A glutamate sat midway along one strand of the target, a negative charge between an isoleucine and a leucine. The target was an At1g61320/AtMIF1 LRR domain-containing protein from Mollusca, possibly a single domain of it, and the binder was a 64-residue minibinder.

Target sequence: MPALKTLTVHCVSVDSIELNLCSDDQLVLDSCVIQALGSIDFLRLFDCKVNLLSVSMPLARTVVLYRCHMTDYVLQMALHGCPNIAHLNLEKCRNITQVGVEALPLKFLNLFGCRDVHRLELDCPQLLAINLGQCPNVRLYVGGVEQDLADLCGRGVQIVLPGDSIRWTHDYPP

Starting binder sequence: EKLTLEELQEKIIKAVSEVAASKKNRKQRINAEDLPNVQEVEVEYDAEDNTIRITIYPKKKEEQ

Modelled complex:
């Protein structure tokens, strides 16, 4: 198992940062620190197990955590660093059991294949589409009250249902 | 002289800065053979996407 214990990225003038592991294994990070002093729009982490994720990207609009392993707490802390996030892609992430997206300007949420997620708390009035494909146990909550997924359809939100296998692209939903 | 994790991290930070400053497609490869689990780190600037791409190439475990 490769272990790069700490990764720190500062002070880059680029639109996105992408971190990959070139193997079937998962890159284990005790700590990943990303601080944007410029206009970083995108963060992509592929195939990472992250024990601590400290992010300061106030202008970032897209975060992709593809096939990653992290706790609910680690995800929550990362989202605090991205107050302008519009697209959150957690496709095939593991160990995330509850996702709370409140007070964020999120338009697109991709949870395709997040098999461990059983609670989704949403308060995202700008939400346009959500992918819940291959999320067999997910239940939707608004203000702590369980809702039918049909309630999102009634609000005009495009939904990939838990029984579907339709995937989105990493960076852009349909 | 053996590469430490801290030195690898410093080399990655420096490489990110250098390839991004080029404003052209550039990559640097950092030999990490001294570390137990990492063979190489590649830091690439993709000018078409304006993206820094960091790829970790792990060592394969040898059956000895």
């Amino acid at each position: 198992m490769p272990a790069l214990k700490t990764l720190t990225v500062h002070c880059v003038s680029v639109d996105s940062i992408e971190l990959n592991l070139c193997s079937d294994d998962q890159l284990v990070l005790d700590s990943c620190v990303i601080q944007a002093l410029g206009s970083i729009d995108f963060l992509r982490l592929f195939d990472c197990k992250v024990n601590l994720l400290s992010v300061s990207m106030p202008l970032a609009r897209t975060v992709v955590l593809y096939r990653c392993h992290m706790t609910d707490y680690v995800l929550q802390m990362a989202l605090h660093g991205c107050p302008n996030i519009a697209h959150l892609n957690l496709e095939k992430c593991r160990n995330i059991t509850q996702v709370g997206v409140e007070a964020l300007p999120l338009k697109f949420l991709n949870l395709f294949g997040c098999r461990d997620v059983h609670r989704l708390e949403l308060d995202c009035p700008q939400l346009l589409a959500i992918n819940l494909g291959q999320c067999p146990n997910v239940r939707l909550y608004v203000g702590g009250v369980e809702q039918d997924l049909a309630d999102l359809c009634g609000r005009g939100v495009q939904i990939v249902l838990p029984g579907d296998s339709i995937r989105w692209t990493h960076d852009y939903p349909p | 002289e053996k590469l430490t994790l801290e030195e690898l991290q410093e080399k990655i930070i420096k490489a990110v800065s250098e390839v991004a400053a080029s404003k052209k497609n550039r990559k640097q490869r950092i030999n990490a053979e001294d570390l137990p689990n990492v063979q190489e780190v590649e830091v690439e600037y993709d000018a078409e996407d304006n993206t820094i791409r960091i790829t970790i190439y792990p060592k394969k475990k040898e059956e000895q």

All structures and binding effects described here were predicted by computation, not measured in a laboratory.

In the starting model, the binder's third strand paired with the target's backbone from Asp15 to Cys22, and binder Arg53 formed a salt bridge with that glutamate, Glu18. The binder's first helix lay against target Leu4, Thr6 and Thr8. Each variant was compared with the parent sequence, the best design up to that point.

## Variant 1: positions 12 and 54

With tyrosine in place of Ile12 and tryptophan in place of Ile54, predicted affinity was compromised. Ile12 had only grazed target Leu4 and Leu7, while Ile54 had rested on target Leu19 within the paired strand. The variant had no reliable pose, so crowding by the aromatic rings was only a possible explanation.

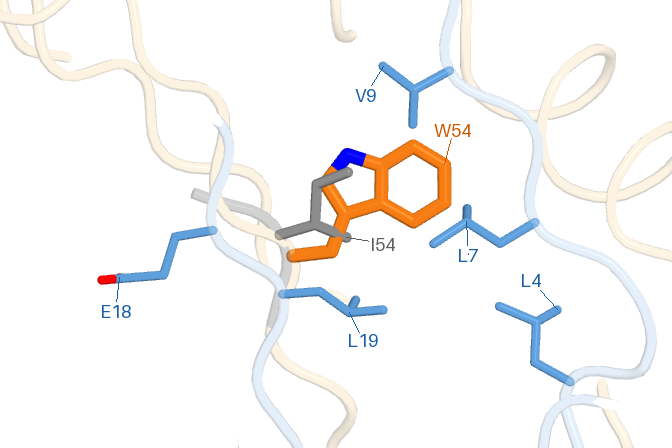
Tryptophan in place of Ile54, laid onto the parent's pose near target Leu7, Val9 and Leu19, with the old side chain gray, the new one orange and target residues blue. In every panel, a dashed line is a polar contact in that particular model; the text follows the consensus of the predictions, so the two can differ.

## Variant 2: positions 5 and 13

The predicted outcome for aspartate in place of Leu5 and methionine in place of Ile13 was a large gain. Helix position 5 still touched target Leu4, while the longer, flexible methionine reached target Val9 and His10 instead of Thr8. Binder Gln9 moved its hydrogen bond from the backbone of target Thr6 to that of Thr8, and binder Ile54 picked up target Val9. The helix may have settled more snugly, though neither substitution could be credited alone. This became the parent sequence.

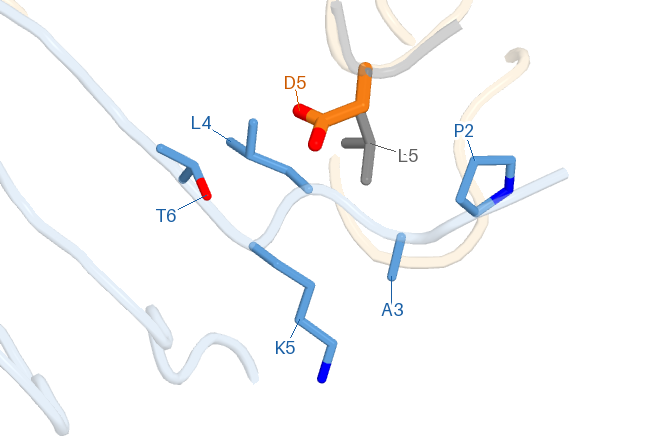
Aspartate in place of Leu5, beside target Ala3, Leu4 and Lys5.

## Variant 3: positions 20 and 61

All told, the variant with glutamate in place of both Ala20 and Lys61 was predicted to bind more weakly. Helix residue Ala20 had just brushed target Val14; glutamate packed against it and hydrogen-bonded to target Val12 and Ser13. Loop position 61 lost a faint contact with target Gln26. The new bonds may not have repaid the cost of stripping water from a carboxylate.

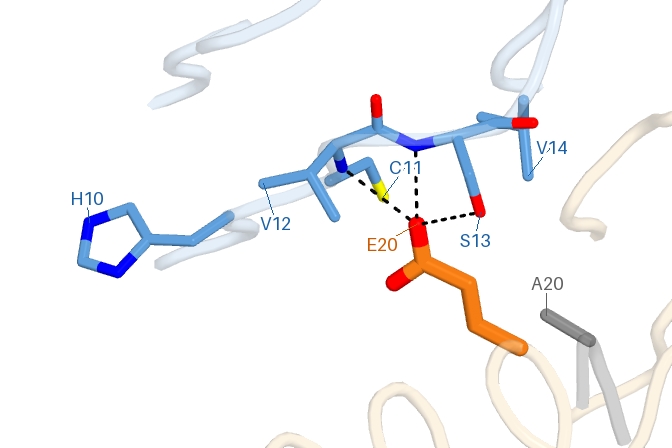
Glutamate in place of Ala20, beside target Val12, Ser13 and Val14.

## Variant 4: positions 9 and 55

For valine in place of both Gln9 and Thr55, modelled affinity was severely compromised. Gln9 had lain against target Leu7 and Thr8, hydrogen-bonding to the latter's backbone, and strand residue Thr55 had touched target Asn20. Valine has no side-chain group for such a bond, a plausible cause, but the variant could not be placed with confidence.

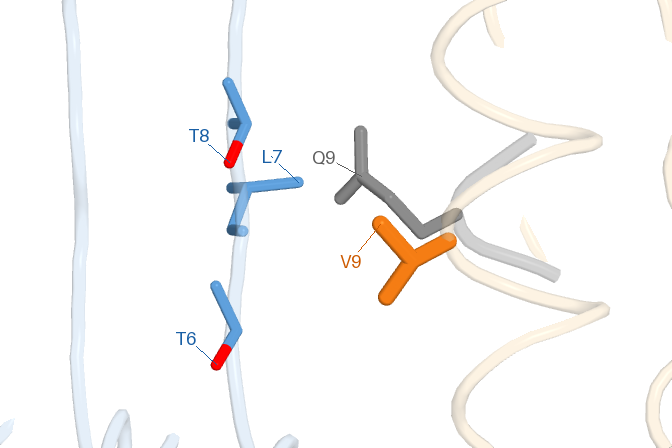
Valine in place of Gln9, near target Thr6, Leu7 and Thr8.

## Variant 5: positions 5 and 34

Leucine in place of Asp5, with histidine in place of Asp34, gave a predicted loss. The restored leucine touched target Ala3 rather than Leu4, and loop position 34 gave up a marginal contact with target Met1. These small shifts did not clearly explain the result.

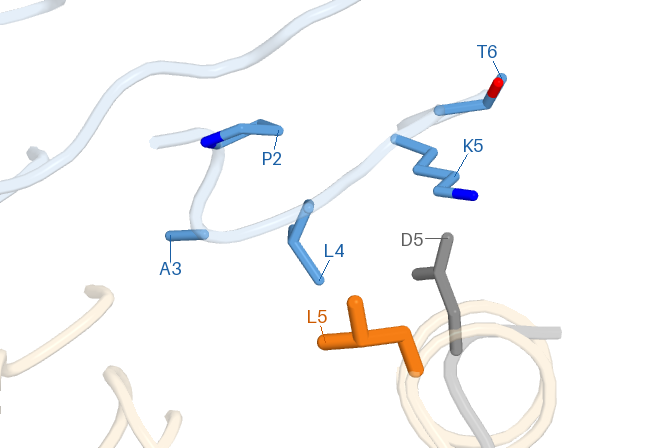
Leucine in place of Asp5, beside target Ala3, Leu4 and Lys5.

## Variant 6: positions 45 and 61

Overall, the variant with phenylalanine in place of Tyr45 and glutamate in place of Lys61 was expected to bind less tightly. The second-strand ring stayed on target Val14 without its hydroxyl, while position 61 again left target Gln26. Binder Val38 gained target Leu27, but binder Met13 and Ile54 lost target His10 and Val9, respectively. Glu61 had now appeared in two weaker variants, though never alone.

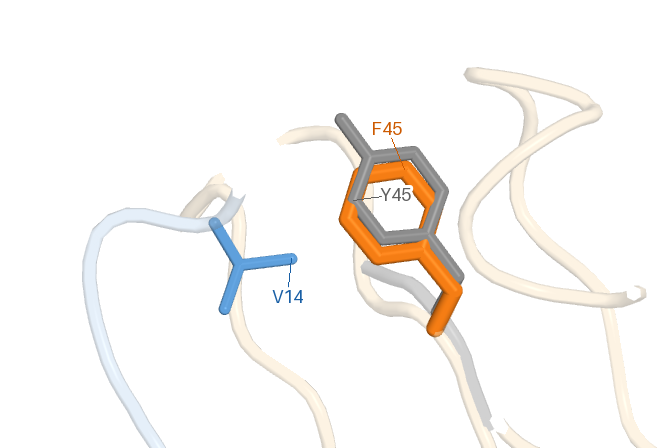
Phenylalanine in place of Tyr45, beside target Val14.

## Variant 7: positions 4 and 56

With isoleucine in place of Thr4 and serine in place of Ile56, predicted affinity fell sharply. Loop residue Thr4 had scarcely met target Met1, whereas strand residue Ile56 had nestled among target Leu4, Leu19, Leu21 and Leu27. No dependable pose emerged, but a small polar serine would probably leave that leucine cluster poorly covered.

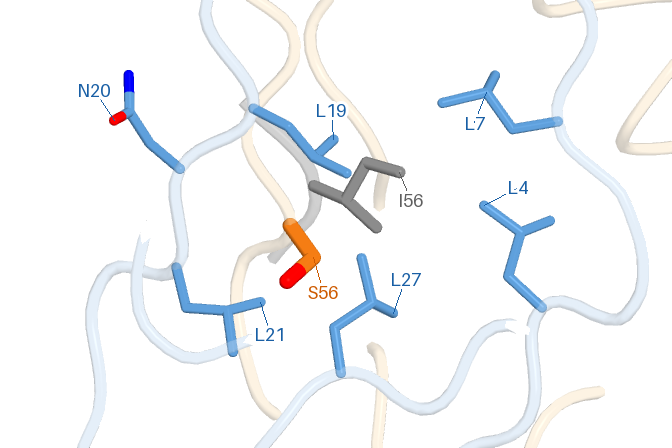
Serine in place of Ile56, near target Leu4, Leu19, Leu21 and Leu27.

## Variant 8: positions 5 and 9

The computed outcome for leucine in place of Asp5 and alanine in place of Gln9 was a large loss. In the parent, Asp5 had touched target Leu4 and Gln9 had bonded to the backbone of target Thr8; the variant's pose was uncertain. Leu5 had accompanied a milder loss in variant 5, which cast suspicion on alanine, like valine unable to supply that bond.

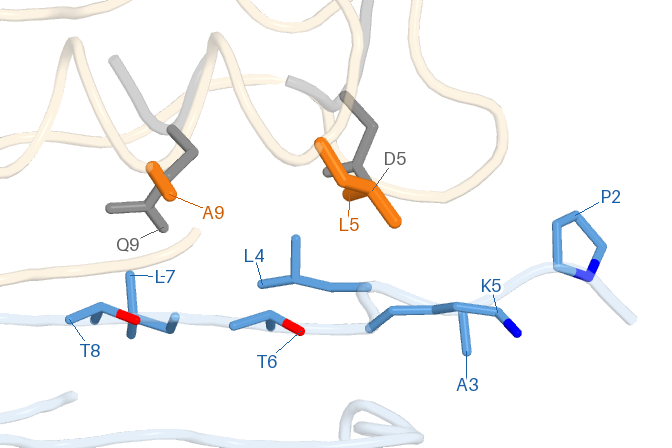
Leucine in place of Asp5 and alanine in place of Gln9, along target Pro2 to Thr8.

## Variant 9: positions 54 and 58

Taken together, tryptophan in place of Ile54 and arginine in place of Pro58 were predicted to weaken binding greatly. Ile54 had packed against target Val9 and Leu19, and Pro58, further along the strand, against target Cys22 and Ser23. As before with Trp54, no trustworthy pose was found, suggesting too little room for an indole, although arginine may have contributed.

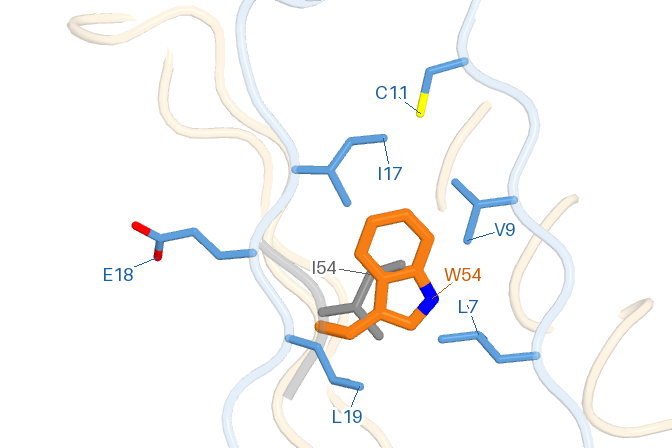
Tryptophan in place of Ile54, near target Val9, Ile17 and Leu19.

## Variant 10: positions 5 and 13

For glutamate in place of both Asp5 and Met13, predicted affinity was badly compromised. Glu5 kept target Leu4 and added packing and a hydrogen bond to the backbone at target Lys5. Glu13, however, only skimmed target Thr8 and His10, where methionine had rested on Val9 and His10. Trading that nonpolar contact for a charge seemed the likelier cause.

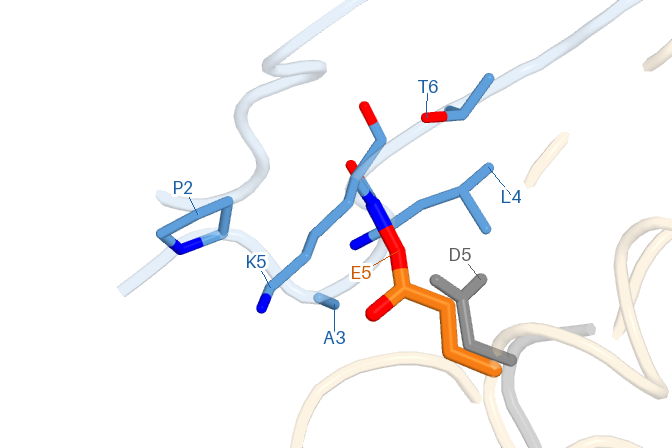
Glutamate in place of Asp5, beside target Leu4 and Lys5.

## Variant 11: positions 37 and 52

Against the parent, valine in place of Asn37 and leucine in place of Ile52 produced a predicted gain. Loop residue Asn37 had touched target Ala3 and hydrogen-bonded to the backbone of Leu4; valine instead met target Pro2 and Leu27. Leu52 kept the strand pairing and target Val14, and also reached Val12. The new hydrophobic packing apparently outweighed the lost bond and contacts lost elsewhere with target Leu4 and Val9. Both substitutions were carried forward.

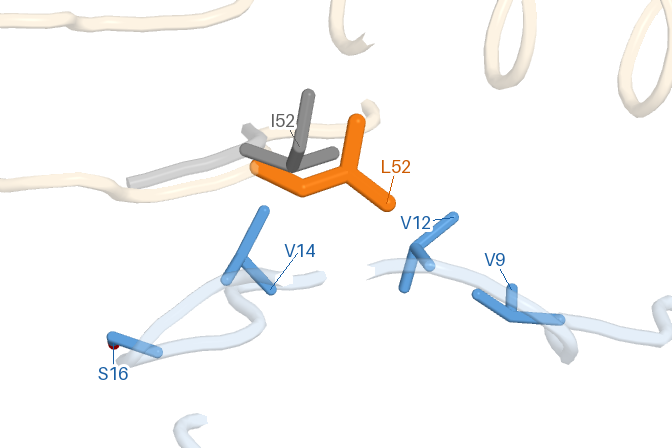
Leucine in place of Ile52, beside target Val9, Val12 and Val14.

## Variant 12: positions 5 and 53

On balance, the variant with serine in place of Asp5 and leucine in place of Arg53 was modelled as a weaker binder. Asp5 had rested on target Lys5, and serine hydrogen-bonded to its backbone. Leu53 still touched target Glu18 but could not form arginine's salt bridge. Losing that charge pair was a reasonable explanation, though contacts also shifted elsewhere, with binder Leu52 leaving target Val12.

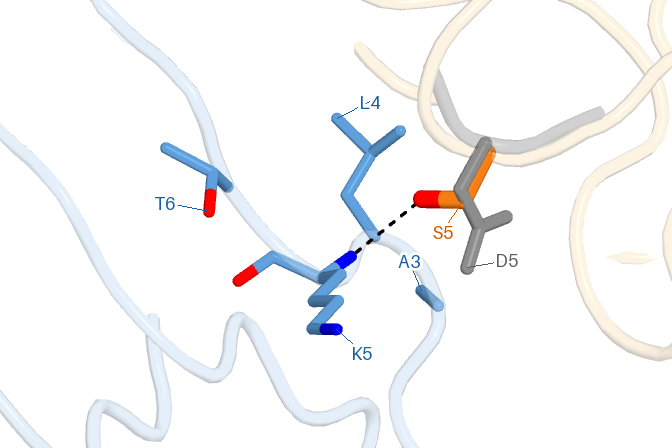
Serine in place of Asp5, beside target Leu4, Lys5 and Thr6.

## Variant 13: positions 51 and 56

With glutamine in place of both Thr51 and Ile56, computed affinity dropped steeply. These strand residues had lain against target Ser16 and against Leu19 and Leu21, respectively. The pose was unreliable, but the result echoed serine at position 56: a polar group probably suited the target's leucines poorly, even on a longer side chain.

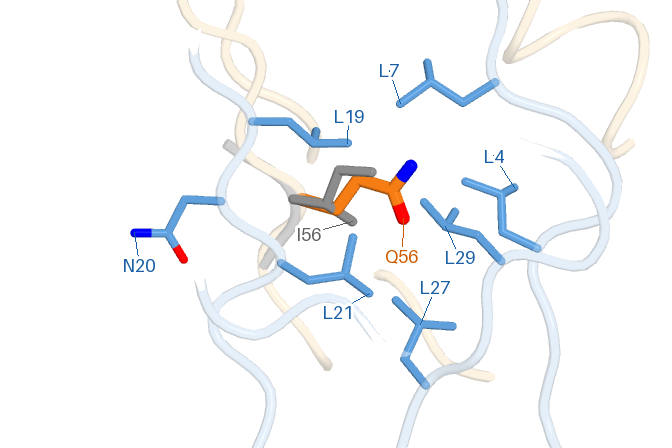
Glutamine in place of Ile56, laid onto the parent's pose near target Leu19, Leu21 and Leu27.

## Variant 14: positions 6 and 52

The predicted outcome for tyrosine in place of Glu6 and histidine in place of Leu52 was a heavy loss. Helix residue Glu6 had formed a salt bridge with target Lys5, and Leu52 had covered target Val12 and Val14. Removing the charge or setting a polar ring against the valines could each have hurt; no credible pose was available to distinguish them.

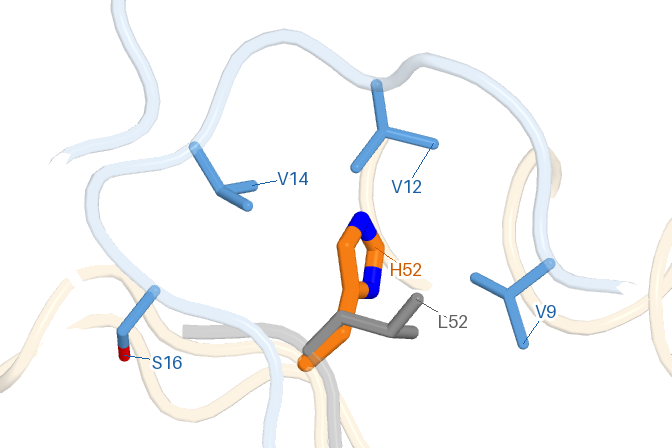
Histidine in place of Leu52, near target Val9, Val12 and Val14.

## Variant 15: positions 20 and 35

All told, the variant with isoleucine in place of Ala20 and histidine in place of Leu35 was predicted to bind more strongly. Neither old residue had held a steady contact. Ile20 packed against target Val12 and Val14, while His35, in a loop, only grazed target Leu4. Binder Asp5 regained target Leu4, whereas binder Gln9, Met13 and Leu52 lost target Leu7, Val9 and Val12, respectively. Unlike the earlier glutamate, isoleucine matched the nonpolar valines, making it the likelier contributor. This variant became the parent sequence.

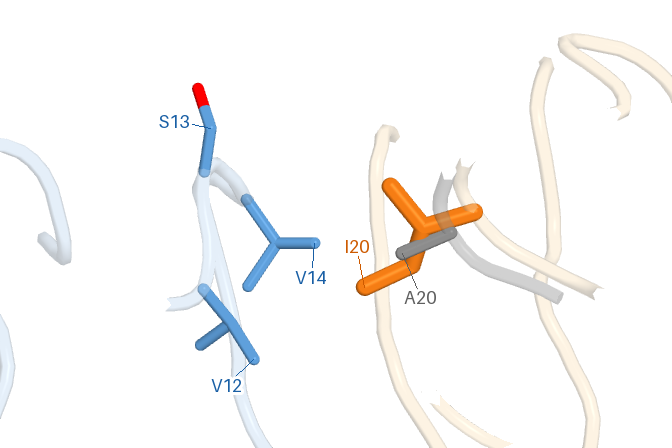
Isoleucine in place of Ala20, beside target Val12, Ser13 and Val14.

## Variant 16: positions 37 and 52

For phenylalanine in place of Val37 and tyrosine in place of Leu52, predicted affinity was greatly compromised. Phe37 kept target Pro2 but exchanged Leu27 for Ala3. Tyr52 kept the strand pairing and target Val14, added Val9 and Ile17, and hydrogen-bonded to the backbone of target His10, while binder Tyr45 lost target Val14. The added contacts did not explain the loss; the bulky rings may have strained the fit.

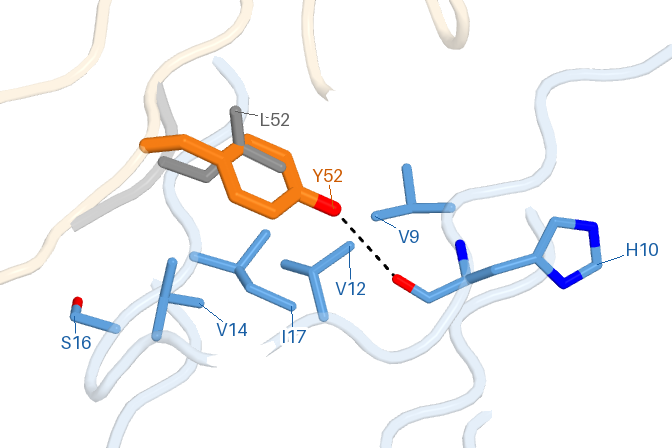
Tyrosine in place of Leu52, near target Val9, His10, Val14 and Ile17.

## What the predictions favored

The best design overall was variant 15, with a confidently modelled interface and far stronger predicted binding than the start. It carried Asp5, Met13, Ile20, His35, Val37 and Leu52.

Final binder sequence: EKLTDEELQEKIMKAVSEVIASKKNRKQRINAEDHPVVQEVEVEYDAEDNTLRITIYPKKKEEQ

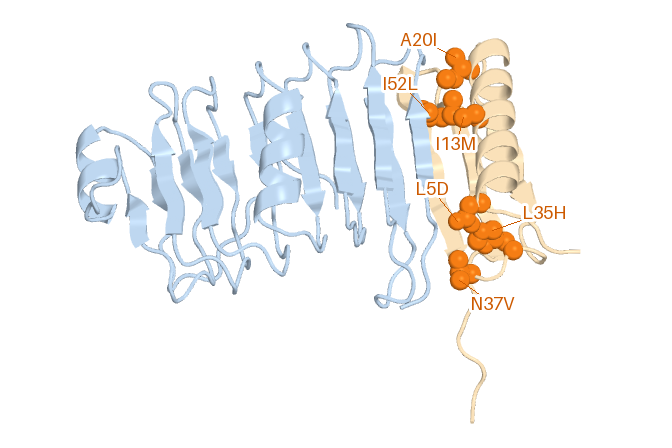
The final complex, with the target pale blue, the binder pale orange and the side chains that differ from the start as orange spheres.

Because substitutions came in pairs, each positional preference remained an inference. The predictions favored a binder strand paired with target Asp15 to Cys22 and bearing medium-sized aliphatic side chains: leucine at 52 against target Val14, and isoleucine at 54 and 56 against target Leu19 and Leu21. Around that strand, they favored isoleucine at 20 over target Val12 and Val14, valine at 37 against target Pro2 and Leu27, and methionine at 13, although it held no steady contact in the final model.

The favored polar residues were Gln9, bonded to the backbone of target Thr8, Arg53, paired with target Glu18, and, less certainly, Asp5 beside target Lys5. The predictions argued against aromatic rings at binder positions 37, 52 and 54, polar side chains at 56, glutamate at 13, 20 or 61, and removing the polar groups of Gln9 or Arg53.